We started from a nanobody of 117 residues, modelled against the copper chaperone CopZ from Clostridium.

The starting design: EVQLVESGGGLVQPGRSLTLSCAASGSIDASLRTGWYRQAPGKQRELVAAILLDNTGYADSVKGRFTISRDNAKNSIYLQMNSLRPEDTALYYCARRNSEGWSAFYWGQGTQVTVSS

The target: MEKIHYEVSGIINSDRKTKIKNSLDKIGGVQKVEVDVARGTVDVNFNTPATSEVIEQSIEKQGCIILN

All structures and outcomes here were computed, with none measured by experiment. Residues are numbered sequentially along each chain, without an antibody numbering scheme.

The nanobody sat across an acidic helix and the neighbouring loops. On the helix, binder Arg33 in CDR1 and Arg97 in CDR3 formed salt bridges with target Glu60. Binder Trp102 lay against target Gln57 and Glu60, and binder Ser103 hydrogen-bonded to target Glu53. On the loop side, CDR2 residues Ala50, Leu52 and Asn55 gathered around target Ile65, the backbone of binder Thr56 bonded to target Ser9, and framework Leu47 met target Leu67.

Each candidate was made by editing the best binder so far, which we called the template.

## Candidate 1: position 102

Trp102 to His, in CDR3, was predicted to be deleterious. Tryptophan had covered target Gln57 and Glu60, whereas the histidine variant could not be placed reliably. A smaller, more polar ring probably offered the helix too little surface.

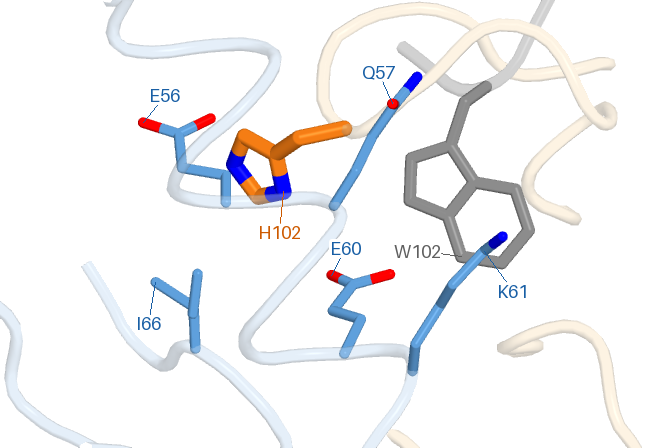
Trp102 to His, overlaid on the template's pose, with the old side chain gray, the new one orange and target Glu56, Gln57, Glu60, Lys61 and Ile66 blue. Each close-up shows one of several predicted models, with close polar atoms joined by dashes; the description keeps to bonds found in a majority of the models.

## Candidate 2: positions 33 and 97

With Arg33 to Lys and Arg97 to Met, predicted affinity was much lower. Both arginines had paired with target Glu60, and Arg33 had also bonded to the backbone of target Ile66. No dependable pose emerged. Methionine cannot form a salt bridge, a plausible cause, though the edits were not separated.

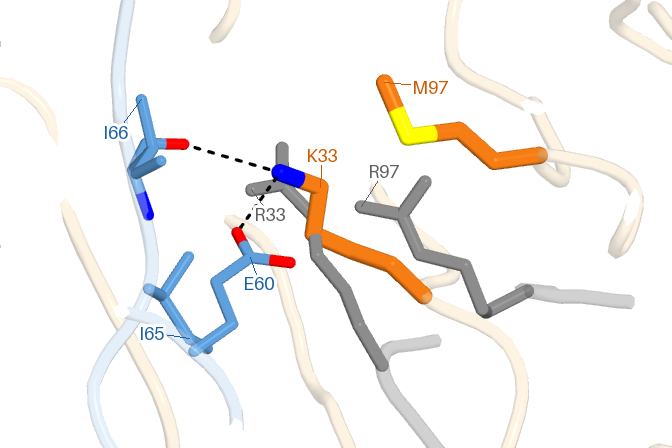
Arg33 to Lys and Arg97 to Met, beside target Glu60, Ile65 and Ile66.

## Candidate 3: position 98

Asn98 to Ser was predicted to be neutral. Neither residue at this CDR3 position made a lasting contact with the target, and the starting design remained the template.

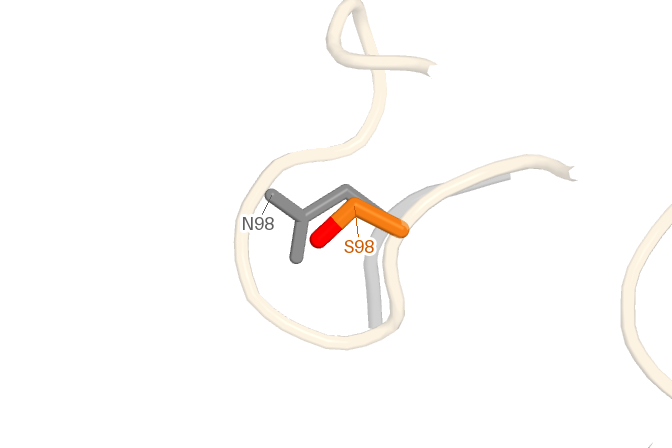
Asn98 to Ser, with no target residue near enough to draw.

## Candidate 4: positions 99 and 103

Ser99 to Ala and Ser103 to Ala, both in CDR3, gave higher predicted affinity. Position 99 had no stable contact before or after. Ala103 gave up serine's hydrogen bond to target Glu53 but still rested against it, suggesting that the bond was dispensable. Either edit could have supplied the gain, and both entered the template.

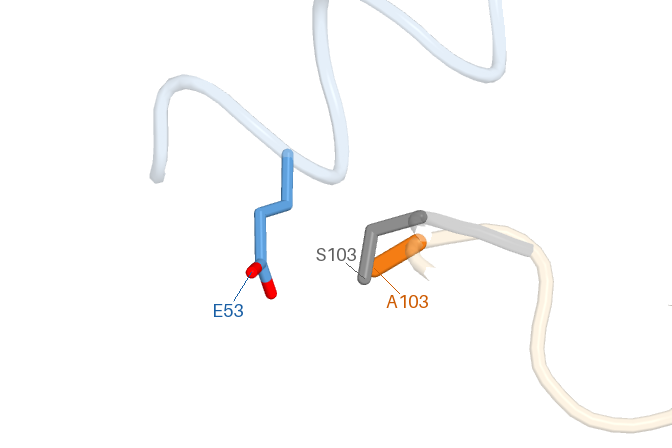
Ser103 to Ala, beside target Glu53.

## Candidate 5: position 33

Arg33 to Leu was predicted to be beneficial. In this template, the arginine still bonded to the backbone of target Ile66, but lay against Glu60 without a salt bridge. Leucine kept the Glu60 contact and traded the hydrogen bond for packing against target Ile65. Nonpolar contact apparently suited this spot better, and Leu33 was carried forward.

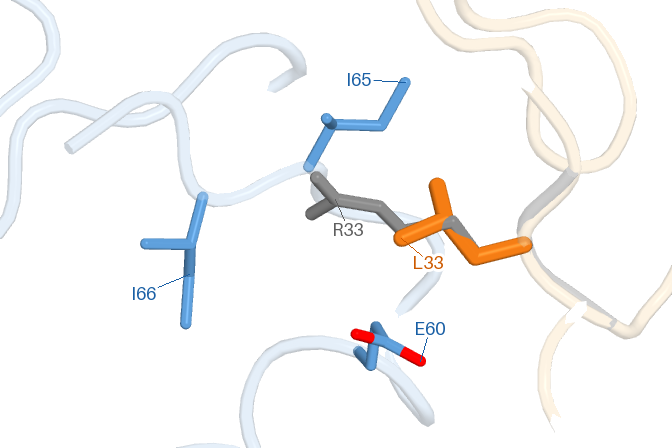
Arg33 to Leu, with target Glu60, Ile65 and Ile66.

## Candidate 6: positions 52 and 56

Pairing Leu52 to Gln with Thr56 to Ser lowered predicted affinity sharply. Leu52 had nestled against target Glu60, Gly63 and Ile65, while Thr56 reached target Ser9 through its backbone. The candidate's placement was uncertain. A polar amide may fit poorly in leucine's place, but serine could also have contributed.

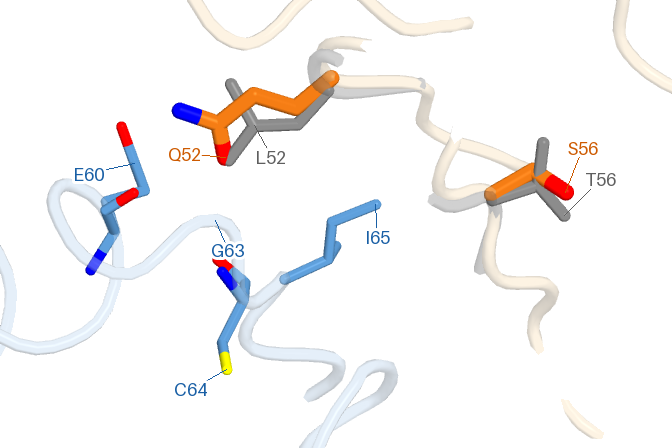
Leu52 to Gln and Thr56 to Ser, overlaid on the template's pose, with target Glu60, Gly63, Cys64 and Ile65.

## Candidate 7: positions 58 and 102

Tyr58 to Trp with Trp102 to Ser was predicted to be deleterious. Either ring at CDR2 position 58 only grazed target Leu67. Trp102 by then spanned target Glu53, Glu56, Gln57 and Glu60, hydrogen-bonding to the last, while serine made just a backbone hydrogen bond to Gln57. That lost coverage probably mattered most, even though binder Asn55 gained packing against target Ser9.

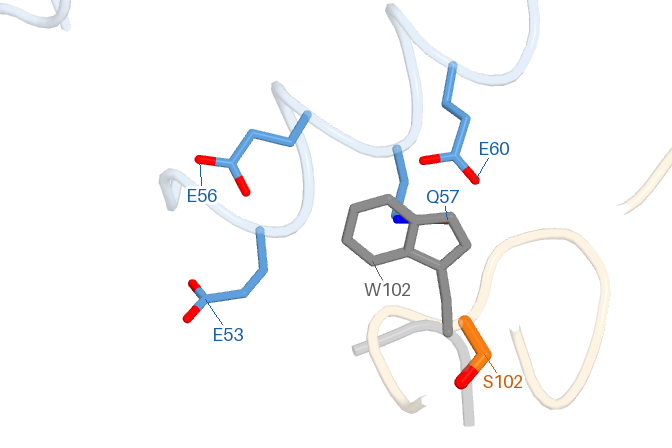
Trp102 to Ser, with target Glu53, Glu56, Gln57 and Glu60.

## Candidate 8: positions 33 and 56

After Leu33 to Ile and Thr56 to Ser, predicted affinity was far lower, and no trustworthy pose remained. Isoleucine branches nearer the backbone and may not reproduce leucine's fit against target Glu60 and Ile65. Serine, also present in candidate 6, might instead have loosened the backbone facing target Ser9.

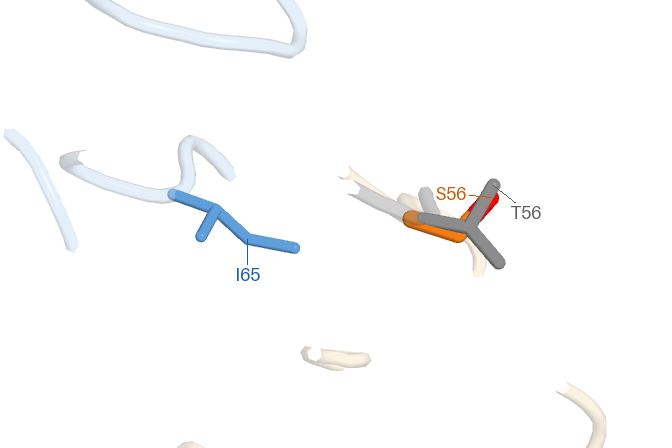
Thr56 to Ser, near target Ile65.

## Candidate 9: positions 97 and 102

Together, Arg97 to Val and Trp102 to Tyr were predicted to be strongly deleterious. The edits removed the charge that paired with target Glu60 and shrank the ring covering the helix. Either could explain why the model found no convincing placement.

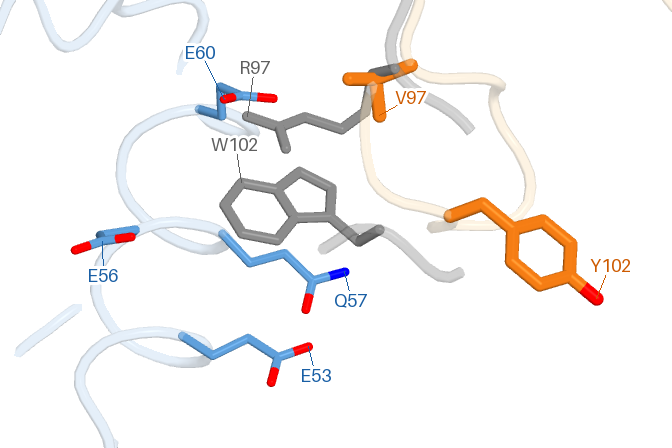
Arg97 to Val and Trp102 to Tyr, overlaid on the template's pose, with target Glu53, Glu56, Gln57 and Glu60.

## Candidate 10: position 55

Asn55 to His gave much lower predicted affinity. Asparagine had hydrogen-bonded to target Ser9 and the backbone of Gly63, bridging two loops while touching Ile65. Histidine kept Ser9 and Ile65 and added target Gly10, but lost Gly63. The bridge seemed to matter more than the added contact.

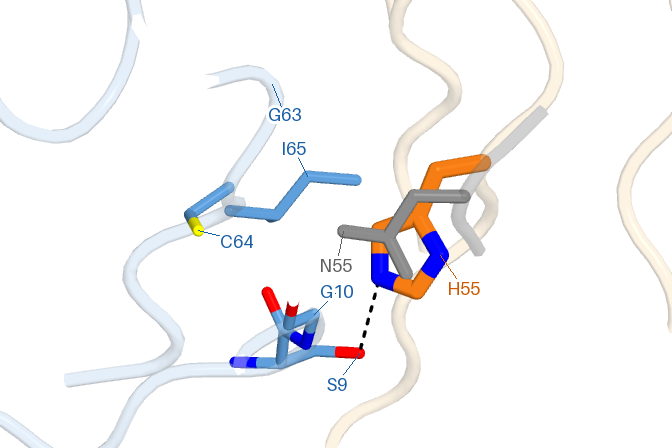
Asn55 to His, among target Ser9, Gly10, Gly63, Cys64 and Ile65.

## Candidate 11: positions 31 and 98

Ser31 to Tyr, in CDR1, with Asn98 to Ser was predicted to be highly deleterious. Neither position engaged the target consistently, before or after, so contacts did not explain this. Suspicion fell on the tyrosine, since the other edit alone had been neutral in an earlier template.

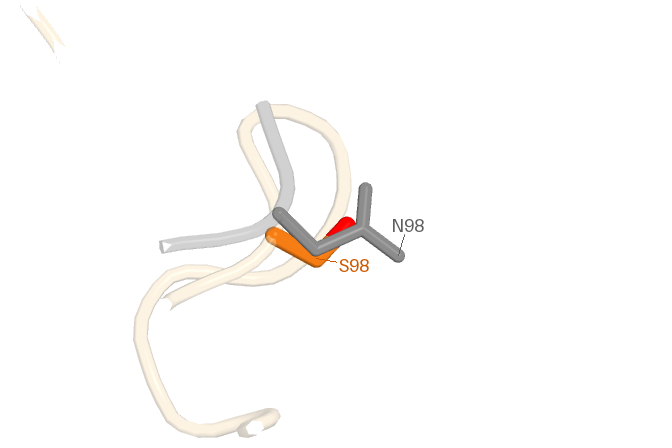
Asn98 to Ser, with no target residue within drawing range.

## Candidate 12: positions 52 and 56

For Leu52 to Ile plus Thr56 to Tyr, predicted affinity was lower. Both positions kept their partners, yet binder Leu33 lost target Ile65, and binder Trp102 lost its hydrogen bond to target Glu60. Altered shapes in CDR2 may have shifted how the other loops sat.

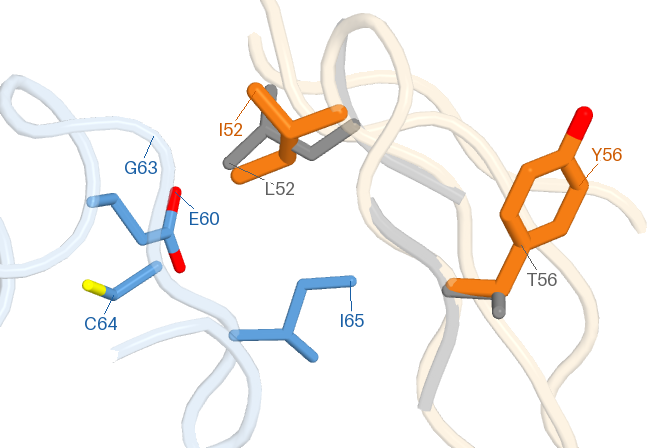
Leu52 to Ile and Thr56 to Tyr, with target Glu60, Gly63, Cys64 and Ile65.

## Candidate 13: positions 55 and 57

Asn55 to Leu and Gly57 to Val lowered predicted affinity greatly and left the pose unresolved. Leucine's side chain cannot make asparagine's hydrogen bonds. Valine may also have crowded the place where glycine skimmed target Ser9, Ile65 and Leu67.

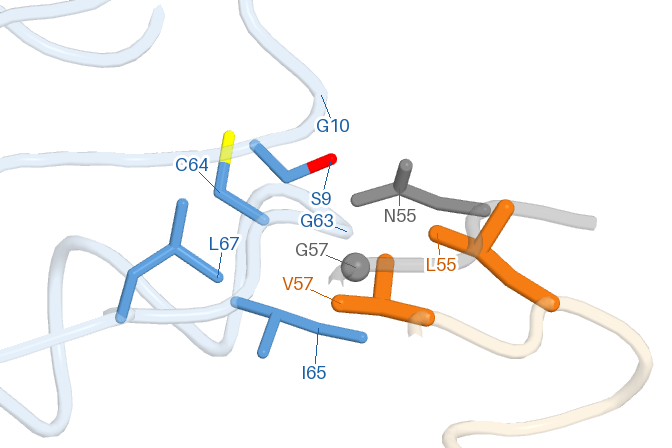
Asn55 to Leu and Gly57 to Val, with target residues including Ser9, Gly63, Ile65 and Leu67.

## Candidate 14: position 97

On its own, Arg97 to Ser was predicted to be severely deleterious. Short, uncharged serine could not replace the salt bridge to target Glu60, and no reliable pose was found. This was the clearest evidence that the arginine anchored the modelled interface.

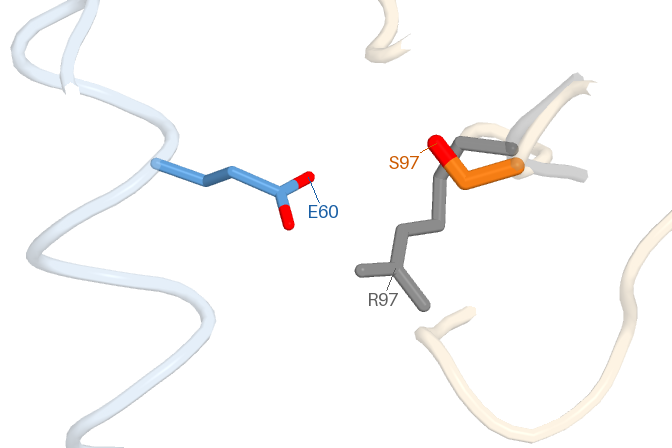
Arg97 to Ser, overlaid on the template's pose, with target Glu60.

## Candidate 15: position 33

With Leu33 to Tyr, predicted affinity was far lower. Leucine had fitted against target Glu60 and Ile65, but tyrosine only brushed Ile65, and binder Trp102 lost contact with target Glu53 and Glu56. The ring was probably too bulky for this site.

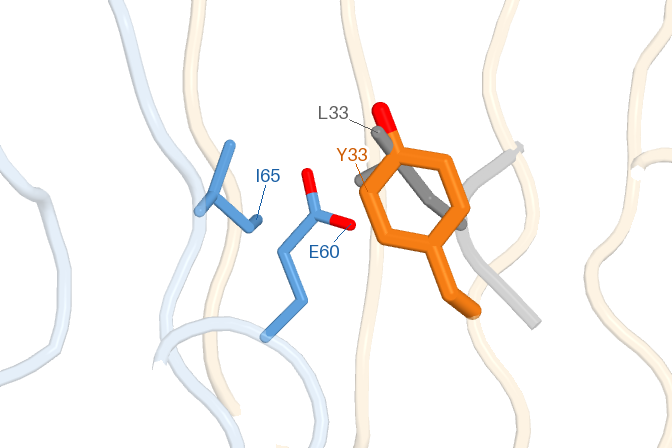
Leu33 to Tyr, beside target Glu60 and Ile65.

## Candidate 16: position 101

Gly101 to Asp, in CDR3, was predicted to be beneficial. Neither residue held a steady target contact, so the interface offered no direct explanation. Replacing flexible glycine may have steadied the loop next to binder Trp102. Asp101 joined the template.

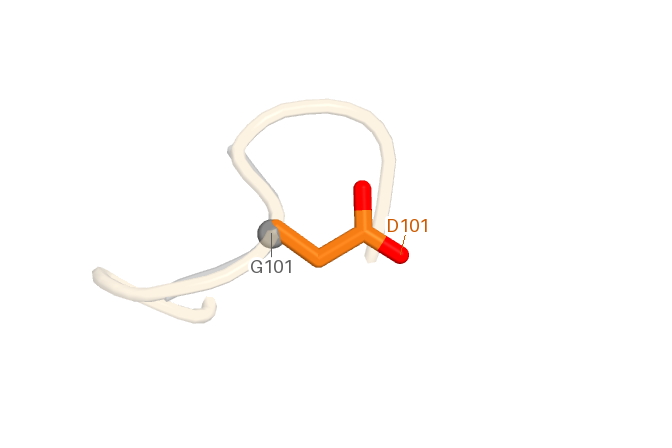
Gly101 to Asp, with no target residue close enough to show.

## Candidate 17: position 57

Gly57 to Ser brought much lower predicted affinity. Serine pressed against target Ile65, which glycine had only skimmed, and binder Leu52 gained target Cys64. However, binder Leu47, Ala50 and Thr56 lost their respective contacts with target Leu67, Ile65 and Ser9. Even a small side chain seemed to wedge the surfaces apart.

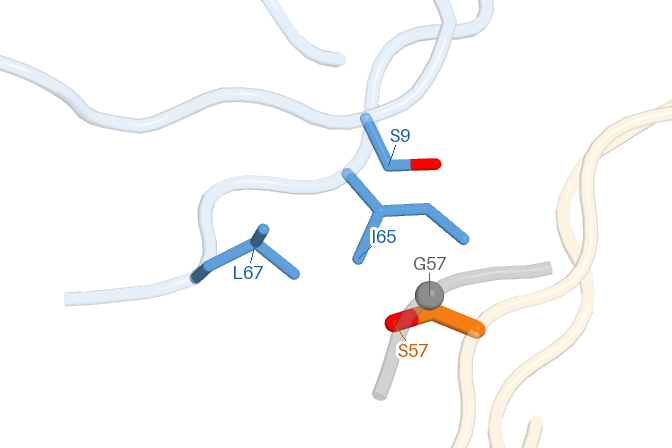
Gly57 to Ser, with target Ser9, Ile65 and Leu67.

## Candidate 18: position 55

Asn55 to Gln was predicted to be strongly deleterious, and the binder could not be positioned with confidence. Glutamine kept the amide but added a methylene, probably misplacing it for the bridge between target Ser9 and Gly63.

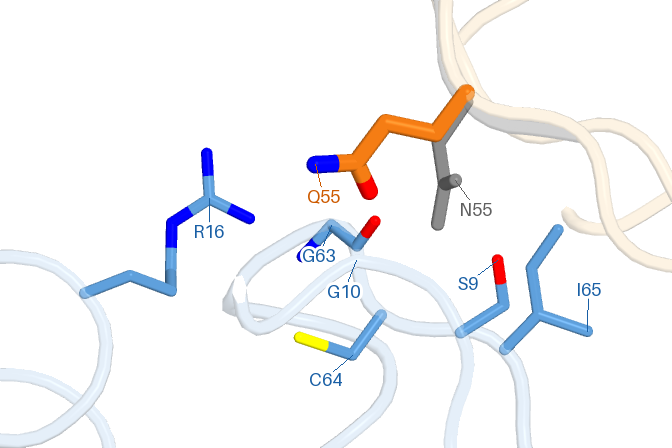
Asn55 to Gln, overlaid on the template's pose, with target residues including Ser9, Gly10, Gly63 and Ile65.

## The final design

Candidate 16 was the best overall, carrying Arg33 to Leu, Ser99 to Ala, Gly101 to Asp and Ser103 to Ala. Its interface was modelled with confidence, and its predicted affinity was much higher than the starting design's.

The final sequence: EVQLVESGGGLVQPGRSLTLSCAASGSIDASLLTGWYRQAPGKQRELVAAILLDNTGYADSVKGRFTISRDNAKNSIYLQMNSLRPEDTALYYCARRNAEDWAAFYWGQGTQVTVSS

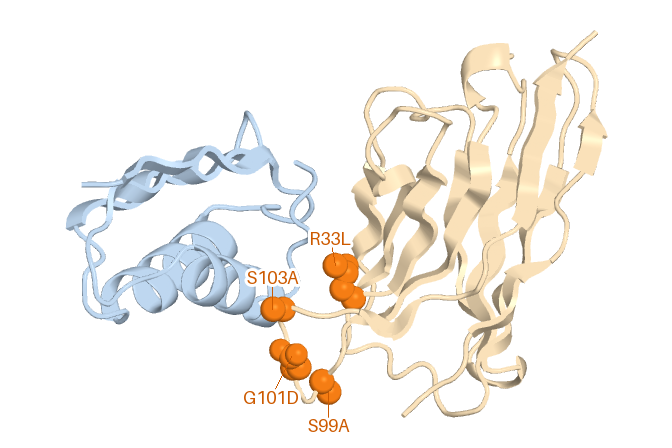
The final complex, with the target pale blue, the binder pale orange and side chains that differ from the start as orange spheres.

Against the acidic helix, the predictions favored a positive charge and a broad aromatic ring: binder Arg97 paired with target Glu60, and binder Trp102 lay along the helix. Around target Ile65, they favored precisely shaped nonpolar side chains, with leucine at binder positions 33 and 52. Binder Leu47 and Ala50 added packing but were never varied. Facing the target's loops, they favored the short amide of binder Asn55 and no side chain at position 57, with Thr56 bonding through its backbone. Binder Asp101 and the Ala99 and Ala103 pair helped for less clear reasons.

The predictions argued against removing the charge at binder position 97, shrinking the ring at 102, putting tyrosine at 33 or probably 31, and adding bulk at 57. They also advised against assuming that a similar residue would do, especially at 55, where one extra methylene came at a large predicted cost.